# Designing a nanobody against a RelE/ParE family toxin

The target is a type II toxin-antitoxin system RelE/ParE family toxin from Alphaproteobacteria.

Target sequence: MPHRVIYQPKAEDDLQKIITYIIERSGSAETAYQYVDRIKVFCDSFVTFPRRGTKRDDLRPGLRITNFERRVTIAFTVVNEIIFIARIFYAGRDVDRYFYEPLNDSEHDG

Starting nanobody, numbered sequentially along the chain: EVQLVESGGGVVQPGGSLRLSCVASRILVSRYIMAWYRQTPGNQRDWLATILVSGRTFYADSVKGRFTVSRDNAKNTVYLQMNSLRPEDTALYYCRDAVGFYWGQGTLVTVSS

Co-folded model of the target and the binder:
């Protein structure tokens, strides 16, 4: 059965931050939207290859991490043929820092 | 489900003005980067204007100074104020959230003498 991709609220916020960053740096909204569209096309490919990337059960049970072009890290899980995009990190940010239980912003799925 | 519904299109003479509305359901426009596009037959959709979550706005050169994007959070609505309309502004106008999850159905603007 085909998988479905769902972006969790933090991942939507992550994408909006990426758009803001690119617009502010480049002055081009079109550049930012095209880049985010490429990220989304990449995530859509997970329906065909849902077990891609590296397992990081140490961070969260069932979590997988993969990269889109060297600058974007995508954290996702696969549950009952649904792919949940949990986070989208830009510019090589340290994924481990965002998934260990911080004092006030916990990575719980929402 | 999330819906974006554009309205306010119509027929207007060159030099006229229209205000388009994009009413959202099940998402808060205050929490999303929102954008306006337009499309003429046989062409791809062209970006026109963006409003960031912060309220900062950005415009395509073809409409800068003539079009203004804004939002009313209490009505969950994004607006496009179009002034000094020209025949080349004739198109189907769409709103979307900037991450591209949701598009409206479009509202037609015709600028003719």
């Amino acid at each position: 059965m085909p998988h479905r991709v769902i972006y969790q609220p933090k991942a939507e916020d992550d994408l909006q931050k990426i758009i803001t960053y690119i617009i502010e740096r480049s002055g081009s909204a079109e550049t930012a939207y095209q880049y985010v569209d490429r990220i989304k096309v990449f995530c859509d490919s997970f329906v065909t290859f849902p077990r891609r990337g590296t397992k990081r059960d140490d961070l969260r049970p069932g979590l997988r991490i993969t990269n889109f072009e060297r600058r974007v890290t995508i954290a996702f899980t696969v549950v009952n043929e649904i792919i949940f995009i949990a986070r989208i990190f830009y510019a090589g940010r340290d994924v481990d820092r965002y998934f260990y239980e911080p004092l006030n912003d916990s990575e719980h799925d929402g | 489900e999330v819906q974006l519904v554009e309205s306010g299109g119509g027929v207007v003479q060159p030099g006229g003005s229209l205000r388009l509305s994009c009413v959202a359901s099940r998402i808060l426009v205050s929490r999303y980067i929102m954008a306006w596009y337009r499309q003429t037959p046989g062409n791809q959709r062209d970006w026109l204007a963006t409003i960031l979550v912060s309220g900062r706005t950005f415009y395509a050169d073809s409409v800068k100074g003539r079009f203004t994007v804004s939002r009313d959070n209490a009505k969950n609505t994004v607006y496009l104020q179009m002034n000094s309309l020209r025949p080349e502004d004739t198109a189907l106008y769409y709103c979307r959230d900037a991450v591209g999850f949701y598009w409206g159905q479009g509202t037609l603007v015709t600028v003719s003498s």

Every structure and binding outcome here is a computed prediction, and nothing has been measured.

## CDR2 and CDR3 along the target helices

Q: Binder V53, in CDR2, only grazes target Q16. True or false: the V53I design and the starting nanobody are predicted to bind about equally?

A: False; V53I is predicted to bind better and becomes the incumbent, the best design so far. I53 still only grazes Q16. Elsewhere, binder V99 gains contact with target I19, and binder R96 no longer sits near the like charge of target K40, so the benefit may be indirect.

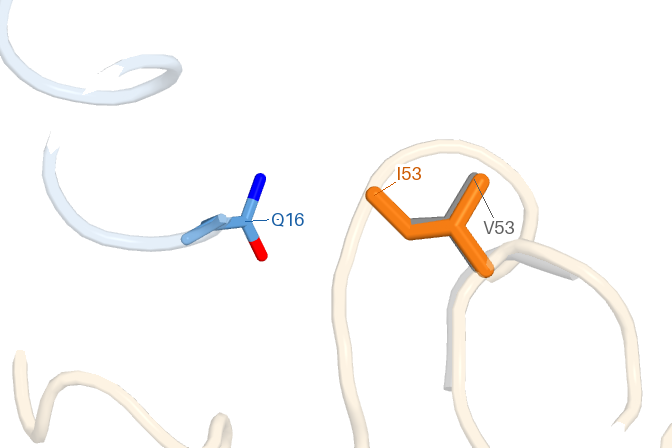
V53I beside target Q16, with the old side chain gray, the new one orange and target residues blue. Here and below, any dashes link polar atoms that lie close in one sampled model; the text counts only contacts that most of the models share.

Q: Binder A98, in CDR3, rests against target I19 and Y33. Is A98G positive, negative or null for predicted affinity?

A: Positive, most likely, and A98G joins V53I in the incumbent. Glycine hardly reaches either residue, and binder Y37 also loses contact with target Y33. The contacts do not explain the gain, though removing the methyl group might let the loop settle more comfortably.

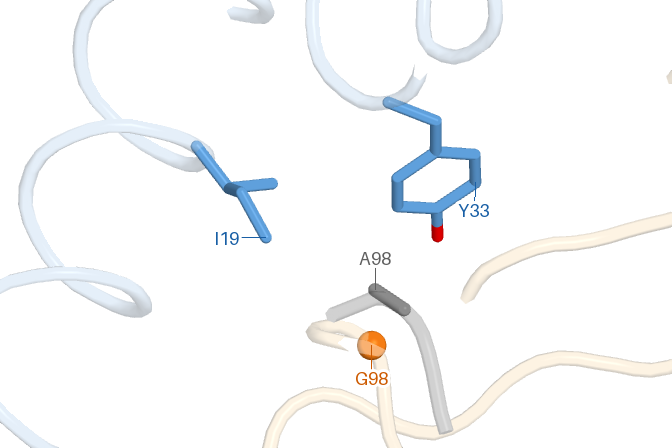
A98G with target I19 and Y33.

Q: Binder F101, in CDR3, lies against target Y7, E12 and L15. Would the F101Y design be expected to lose grip?

A: Yes, its modelled grip loosens greatly. Y101 only skims target Y7 and K40, binder V99 loses target I19, and binder Y102 loses its hydrogen bond to target E12. The added hydroxyl probably fits poorly in this partly nonpolar site.

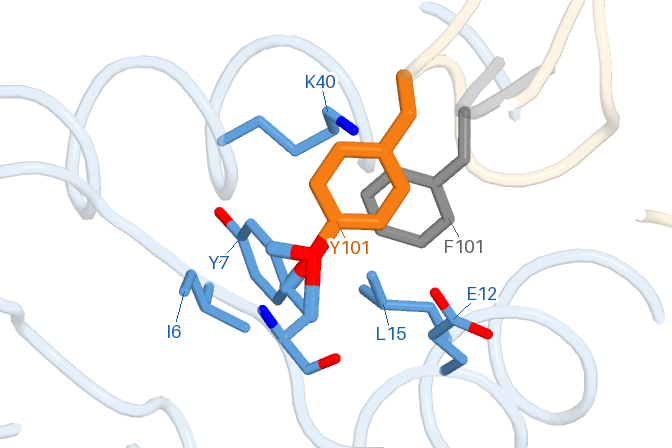
F101Y with target I6, Y7, E12, L15 and K40.

Q: Binder V99, in CDR3, nestles against target L15, Q16 and I19, and makes a backbone hydrogen bond to target K40. Is V99W predicted to enhance affinity, reduce it or leave it alone?

A: It sharply reduces predicted affinity, and no reliable binding arrangement emerges. Tryptophan is probably too large for the space valine occupies against the helix.

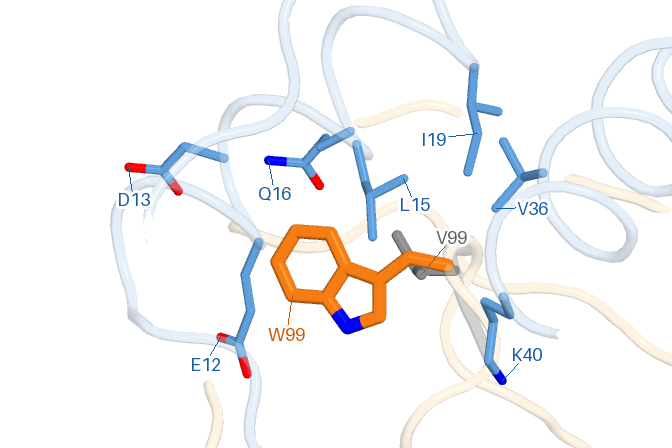
V99W with target E12, D13, L15, Q16, I19, V36 and K40.

## CDR1 and CDR2 facing target E12 to E24

Q: Binder Y32, in CDR1, hydrogen-bonds to target E12 and leans on Q16. After Y32R, is the binder predicted to attach better?

A: No, about as before, so the incumbent stays. R32 forms a salt bridge with E12 but gives up the Q16 contact, while binder F101 gains contact with target K40. Trading one polar interaction for another may yield little where water competes for both.

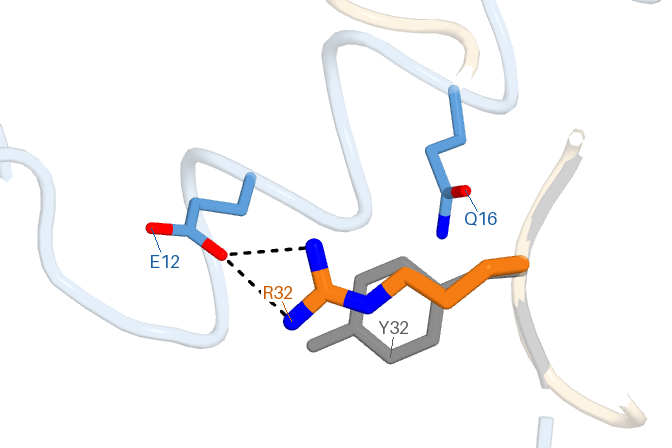
Y32R with target E12 and Q16.

Q: Binder R56, in CDR2, makes only glancing contact with target E24 in the incumbent. Is R56S a neutral change for predicted binding?

A: Yes, neutral, and it is not kept. S56 has no lasting contact with the target, which suggests that the arginine contributes little despite its complementary charge.

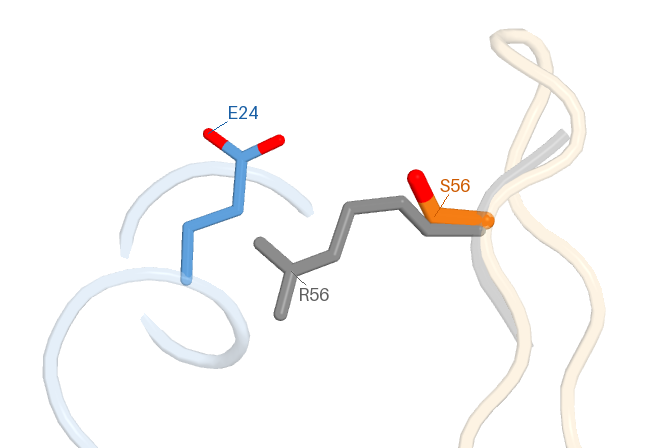
R56S with target E24.

Q: Y32N replaces the binder tyrosine that touches target E12 and Q16. True or false: this design and the incumbent are predicted to bind about equally?

A: True, so Y32 stays. N32 lies against Q16 and hydrogen-bonds to it instead of E12. Binder R96 and F101 gain contacts with target Y33 and K40, respectively, while binder Y102 loses its bond to E12. Position 32 seems to accept quite different polar side chains.

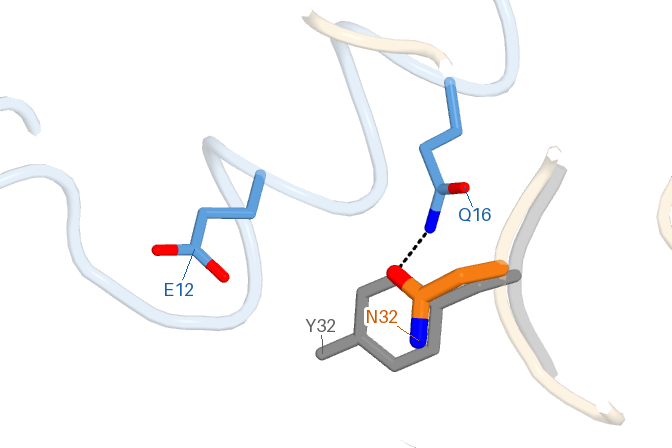
Y32N with target E12 and Q16.

Q: Binder L52, in CDR2, lightly brushes target T20, I23 and E24. How would you rate L52H for predicted affinity: positive, negative or null?

A: Most likely strongly negative. The design cannot be placed on the target with confidence. Leucine's light contacts do not explain so large a loss, but a polar ring may fit poorly beside I23 or disturb the loop.

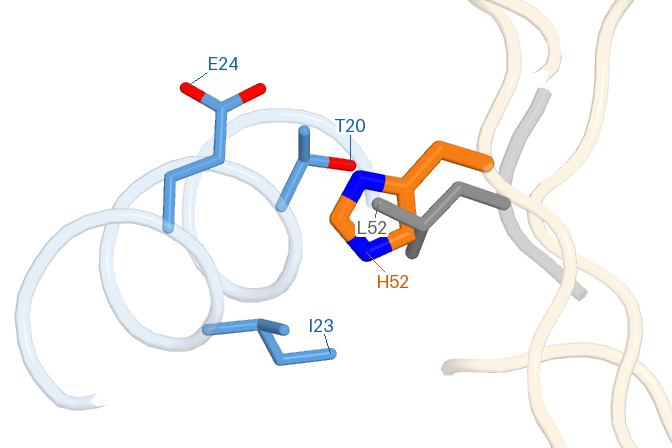
L52H with target T20, I23 and E24.

Q: L52D puts an acid in place of the same leucine near target T20, I23 and E24. Would the modelled grip loosen?

A: Yes, a great deal. D52 makes no consistent target contact, although binder G100 gains a backbone hydrogen bond to target K40. Repulsion from E24 may contribute, but the histidine result suggests a broader preference for a nonpolar side chain here.

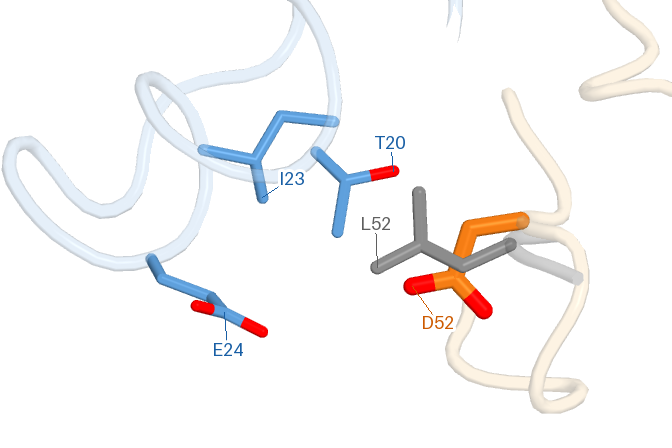
L52D with target T20, I23 and E24.

## Around target Y33 and I19

Q: Binder A35, in CDR1, grazes target Y33; binder T50, in CDR2, lies against that tyrosine and hydrogen-bonds to it; and binder Y102, in CDR3, hydrogen-bonds to target E12. Is A35T+T50K+Y102W predicted to be affinity-enhancing, affinity-reducing or affinity-neutral?

A: Strongly affinity-reducing in the prediction, which yields no dependable complex. Crowding around target Y33 is plausible, but the blame cannot be assigned to any one mutation.

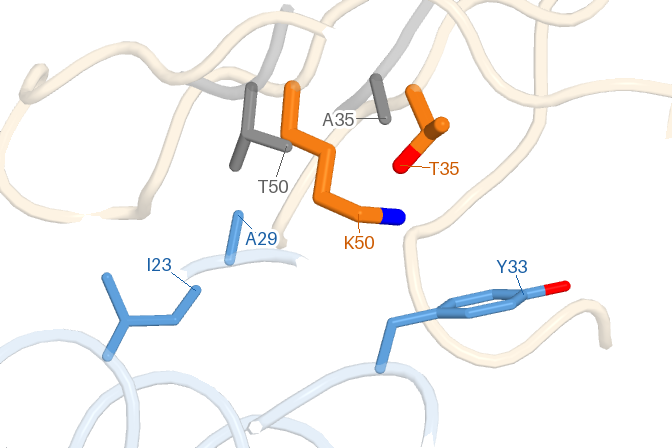
T50K and A35T with target I23, A29 and Y33.

Q: Binder G98 makes only faint contact with target I19 and Y33. Is the binder expected to attach better after G98N?

A: No, it is predicted to attach far less well, with no trustworthy placement. Glycine outperforms both alanine and asparagine, suggesting that this spot has little room or needs glycine's backbone freedom.

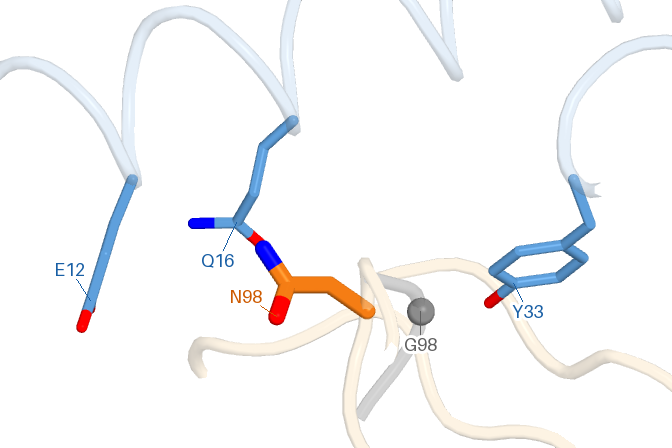
G98N with target E12, Q16 and Y33.

Q: Binder T50 offers target Y33 both a hydrogen bond and a surface to rest on. Is T50G neutral for predicted binding?

A: No, it is predicted to be detrimental. G50 loses the bond and scarcely meets the tyrosine. Threonine probably suits this site because it supplies a hydroxyl and a methyl group in a small space.

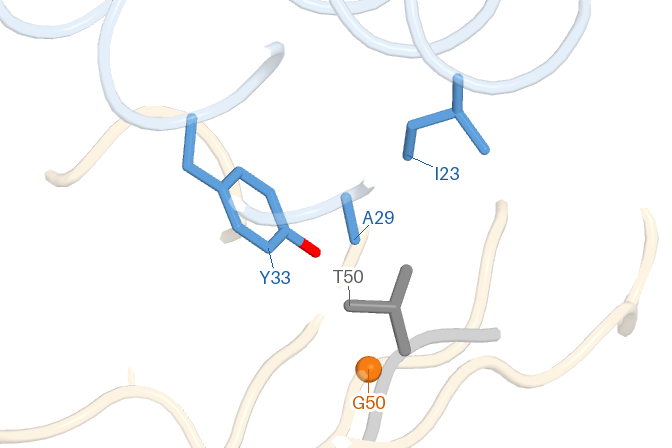
T50G with target I23, A29 and Y33.

Q: Binder I33, in CDR1, sits against target Q16 and I19, with a backbone hydrogen bond to Q16. True or false: the I33F design and the incumbent are predicted to bind about equally?

A: False; I33F is predicted to bind much worse, and its position on the target is uncertain. A rigid aromatic ring probably cannot fit where the branched isoleucine meets the helix.

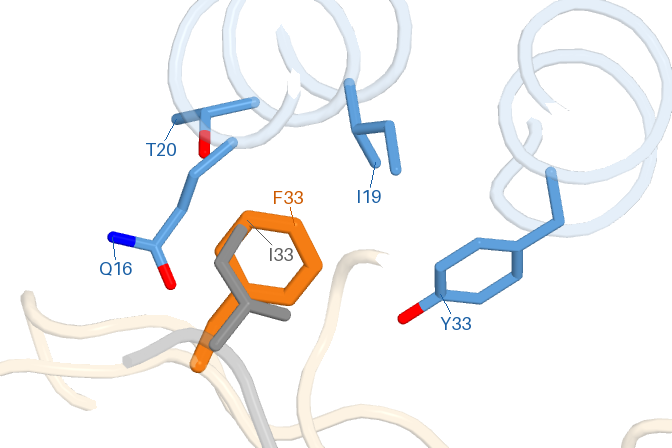
I33F with target Q16, I19, T20 and Y33.

## Across the three CDR loops

Q: Binder Y32 contacts target E12 and Q16, binder R96 in CDR3 grazes target Y33, and binder F101 meets target Y7, E12 and L15. Is Y32H+R96F+F101M positive, negative or null for predicted affinity?

A: Strongly negative, most likely. H32 only brushes Q16, F96 lies against Y33, and M101 moves to target D37 and K40. Binder Y37 gains contacts with target E30 and Y33, and binder I53 with Q16. However, binder W47 loses Y33, and binder V99 loses target L15 and I19. The nanobody seems to shift away from its nonpolar anchors, though no single mutation can be blamed.

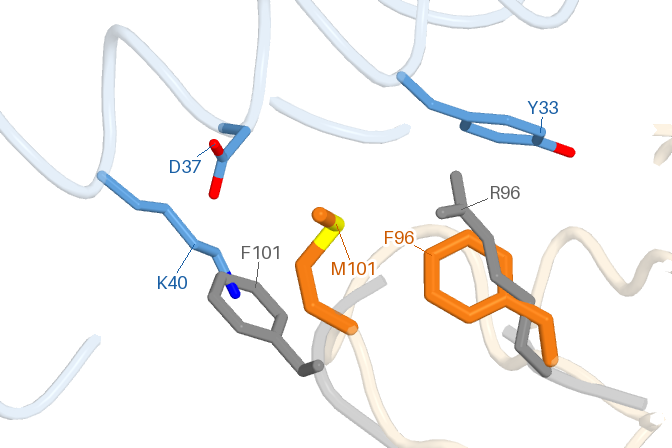
F101M and R96F with target Y33, D37 and K40, the old binder laid onto the new pose.

Q: Binder R31, in CDR1, makes a backbone hydrogen bond to target Q16, while binder R56 and G100, the latter in CDR3, just reach target E24 and K40, respectively. Would R31A+R56Y+G100Y be expected to lose grip?

A: Yes, the predicted grip is far weaker, and no convincing complex forms. Replacing a loop glycine with tyrosine could cause crowding or strain, but that mutation is not tested alone.

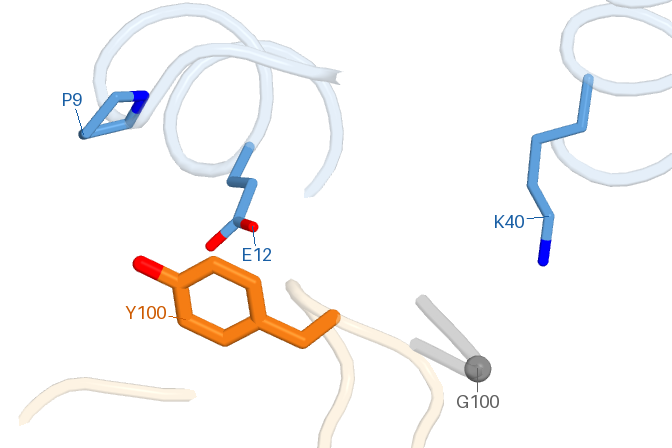
G100Y with target P9, E12 and K40, the variant laid onto the earlier design's pose.

Q: Binder R31 bonds to target Q16 through the backbone, binder Y32 contacts target E12 and Q16, and binder R96 skims target Y33. Is R31I+Y32H+R96G expected to enhance, reduce or preserve affinity?

A: It reduces predicted affinity. I31 keeps the backbone bond, H32 touches Q16 but has no bond to E12, and G96 has no stable target contact. Binder F101 gains target K40. Y32N gives up the same E12 bond harmlessly, so that loss alone is an unconvincing explanation, and the cause remains unresolved.

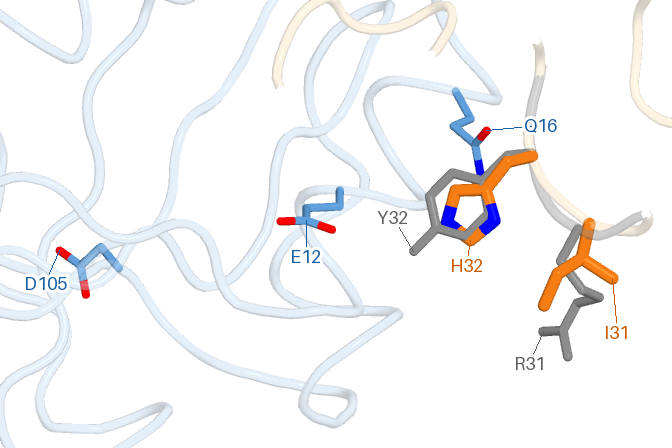
Y32H and R31I with target E12, Q16 and D105.

Q: R31N alters only the binder arginine that bonds to target Q16 through the backbone. Is the binder predicted to attach better?

A: No, about as before, and R31 stays. N31 preserves the bond, presumably because it needs no particular side chain. Binder Y102 loses its hydrogen bond to target E12 at no evident cost.

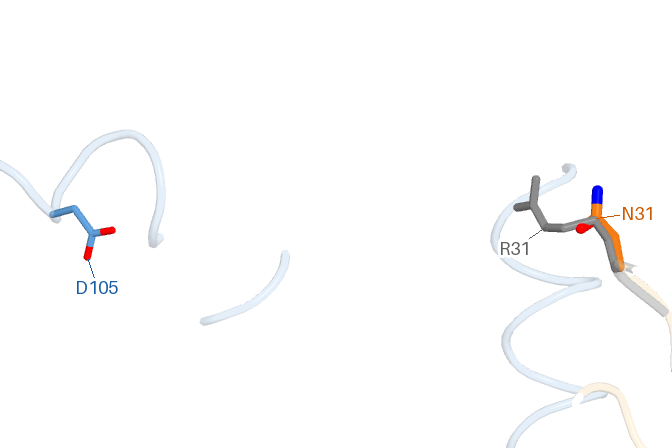
R31N with target D105.

Q: Binder A35 sits just within reach of target Y33. Is A35Y neutral for predicted binding?

A: No, it is predicted to be highly detrimental. Y35 only grazes target I19. Binder W47, in the framework, loses target E30 and Y33, and binder T50 loses its bond to Y33. Binder R96 gains a hydrogen bond to Y33 but approaches the positive target K40, to which binder G100 gains a backbone bond. The bulky ring probably pries apart the contacts around target Y33.

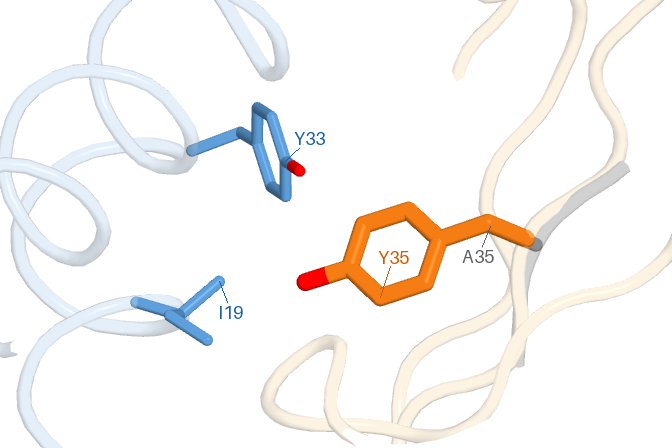
A35Y with target I19 and Y33.

Q: Binder F58, in CDR2, rests on target I23. Binder V99 meets target L15, Q16, I19 and K40, and binder F101 meets target Y7, E12 and L15. True or false: F58Y+V99T+F101L and the incumbent are predicted to bind about equally?

A: False; this design is predicted to bind better and becomes the incumbent. Y58 still rests on I23, T99 keeps L15 and the backbone bond to K40, and L101 keeps Y7 and E12. Binder Y102 now also lies against E12. Leucine may leave its neighbour more room, but the contacts do not clearly explain the gain, and credit belongs to the combination.

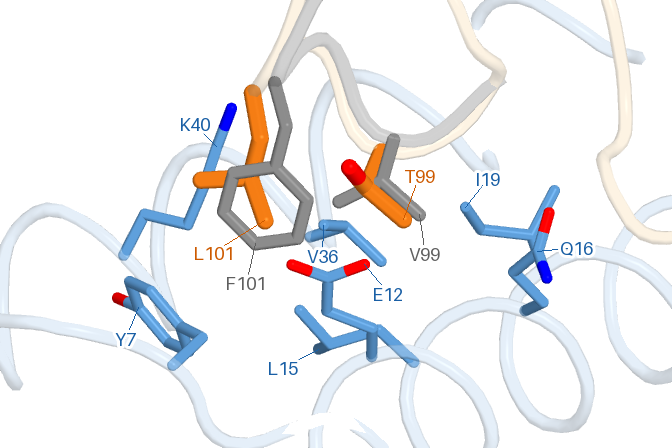
V99T and F101L with target Y7, E12, L15, Q16, I19, V36 and K40.

## The whole interface

The best design overall is V53I+F58Y+A98G+V99T+F101L. It is predicted to bind far better than the starting nanobody, with a confidently modelled interface.

Final sequence: EVQLVESGGGVVQPGGSLRLSCVASRILVSRYIMAWYRQTPGNQRDWLATILISGRTYYADSVKGRFTVSRDNAKNTVYLQMNSLRPEDTALYYCRDGTGLYWGQGTLVTVSS

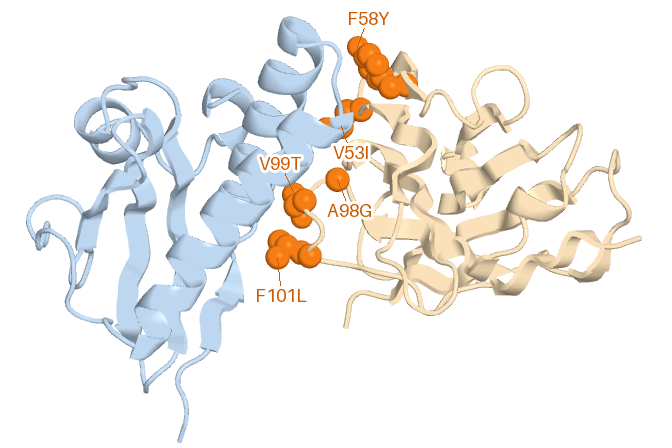
The final complex, with the target pale blue, the binder pale orange and side chains that differ from the start as orange spheres.

The predictions favor compact side chains against the target helices. Target Q16 and I19 suit binder I33, with Q16 held by backbone bonds from binder positions 31 and 33. Target Y33 suits a small A35 and a hydrogen-bonding T50, alongside binder R96 and W47, which also covers target A29 and E30.

In CDR3, the predictions favor glycine at 98, a small branched residue at 99 near target L15 and K40, and leucine or phenylalanine at 101 against target Y7 and E12. In CDR2, they favor leucine at 52 and isoleucine at 53, and retain an aromatic ring at 58 against target I23.

Binder positions 31, 32 and 56 tolerate other polar residues, even though Y32 bonds to target E12 and R56 pairs with target E24 in the final model. The changes to avoid, as modelled, are large rings at binder 33, 35 or 99, a side chain at 98, glycine at 50, histidine or aspartate at 52, and tyrosine at 101.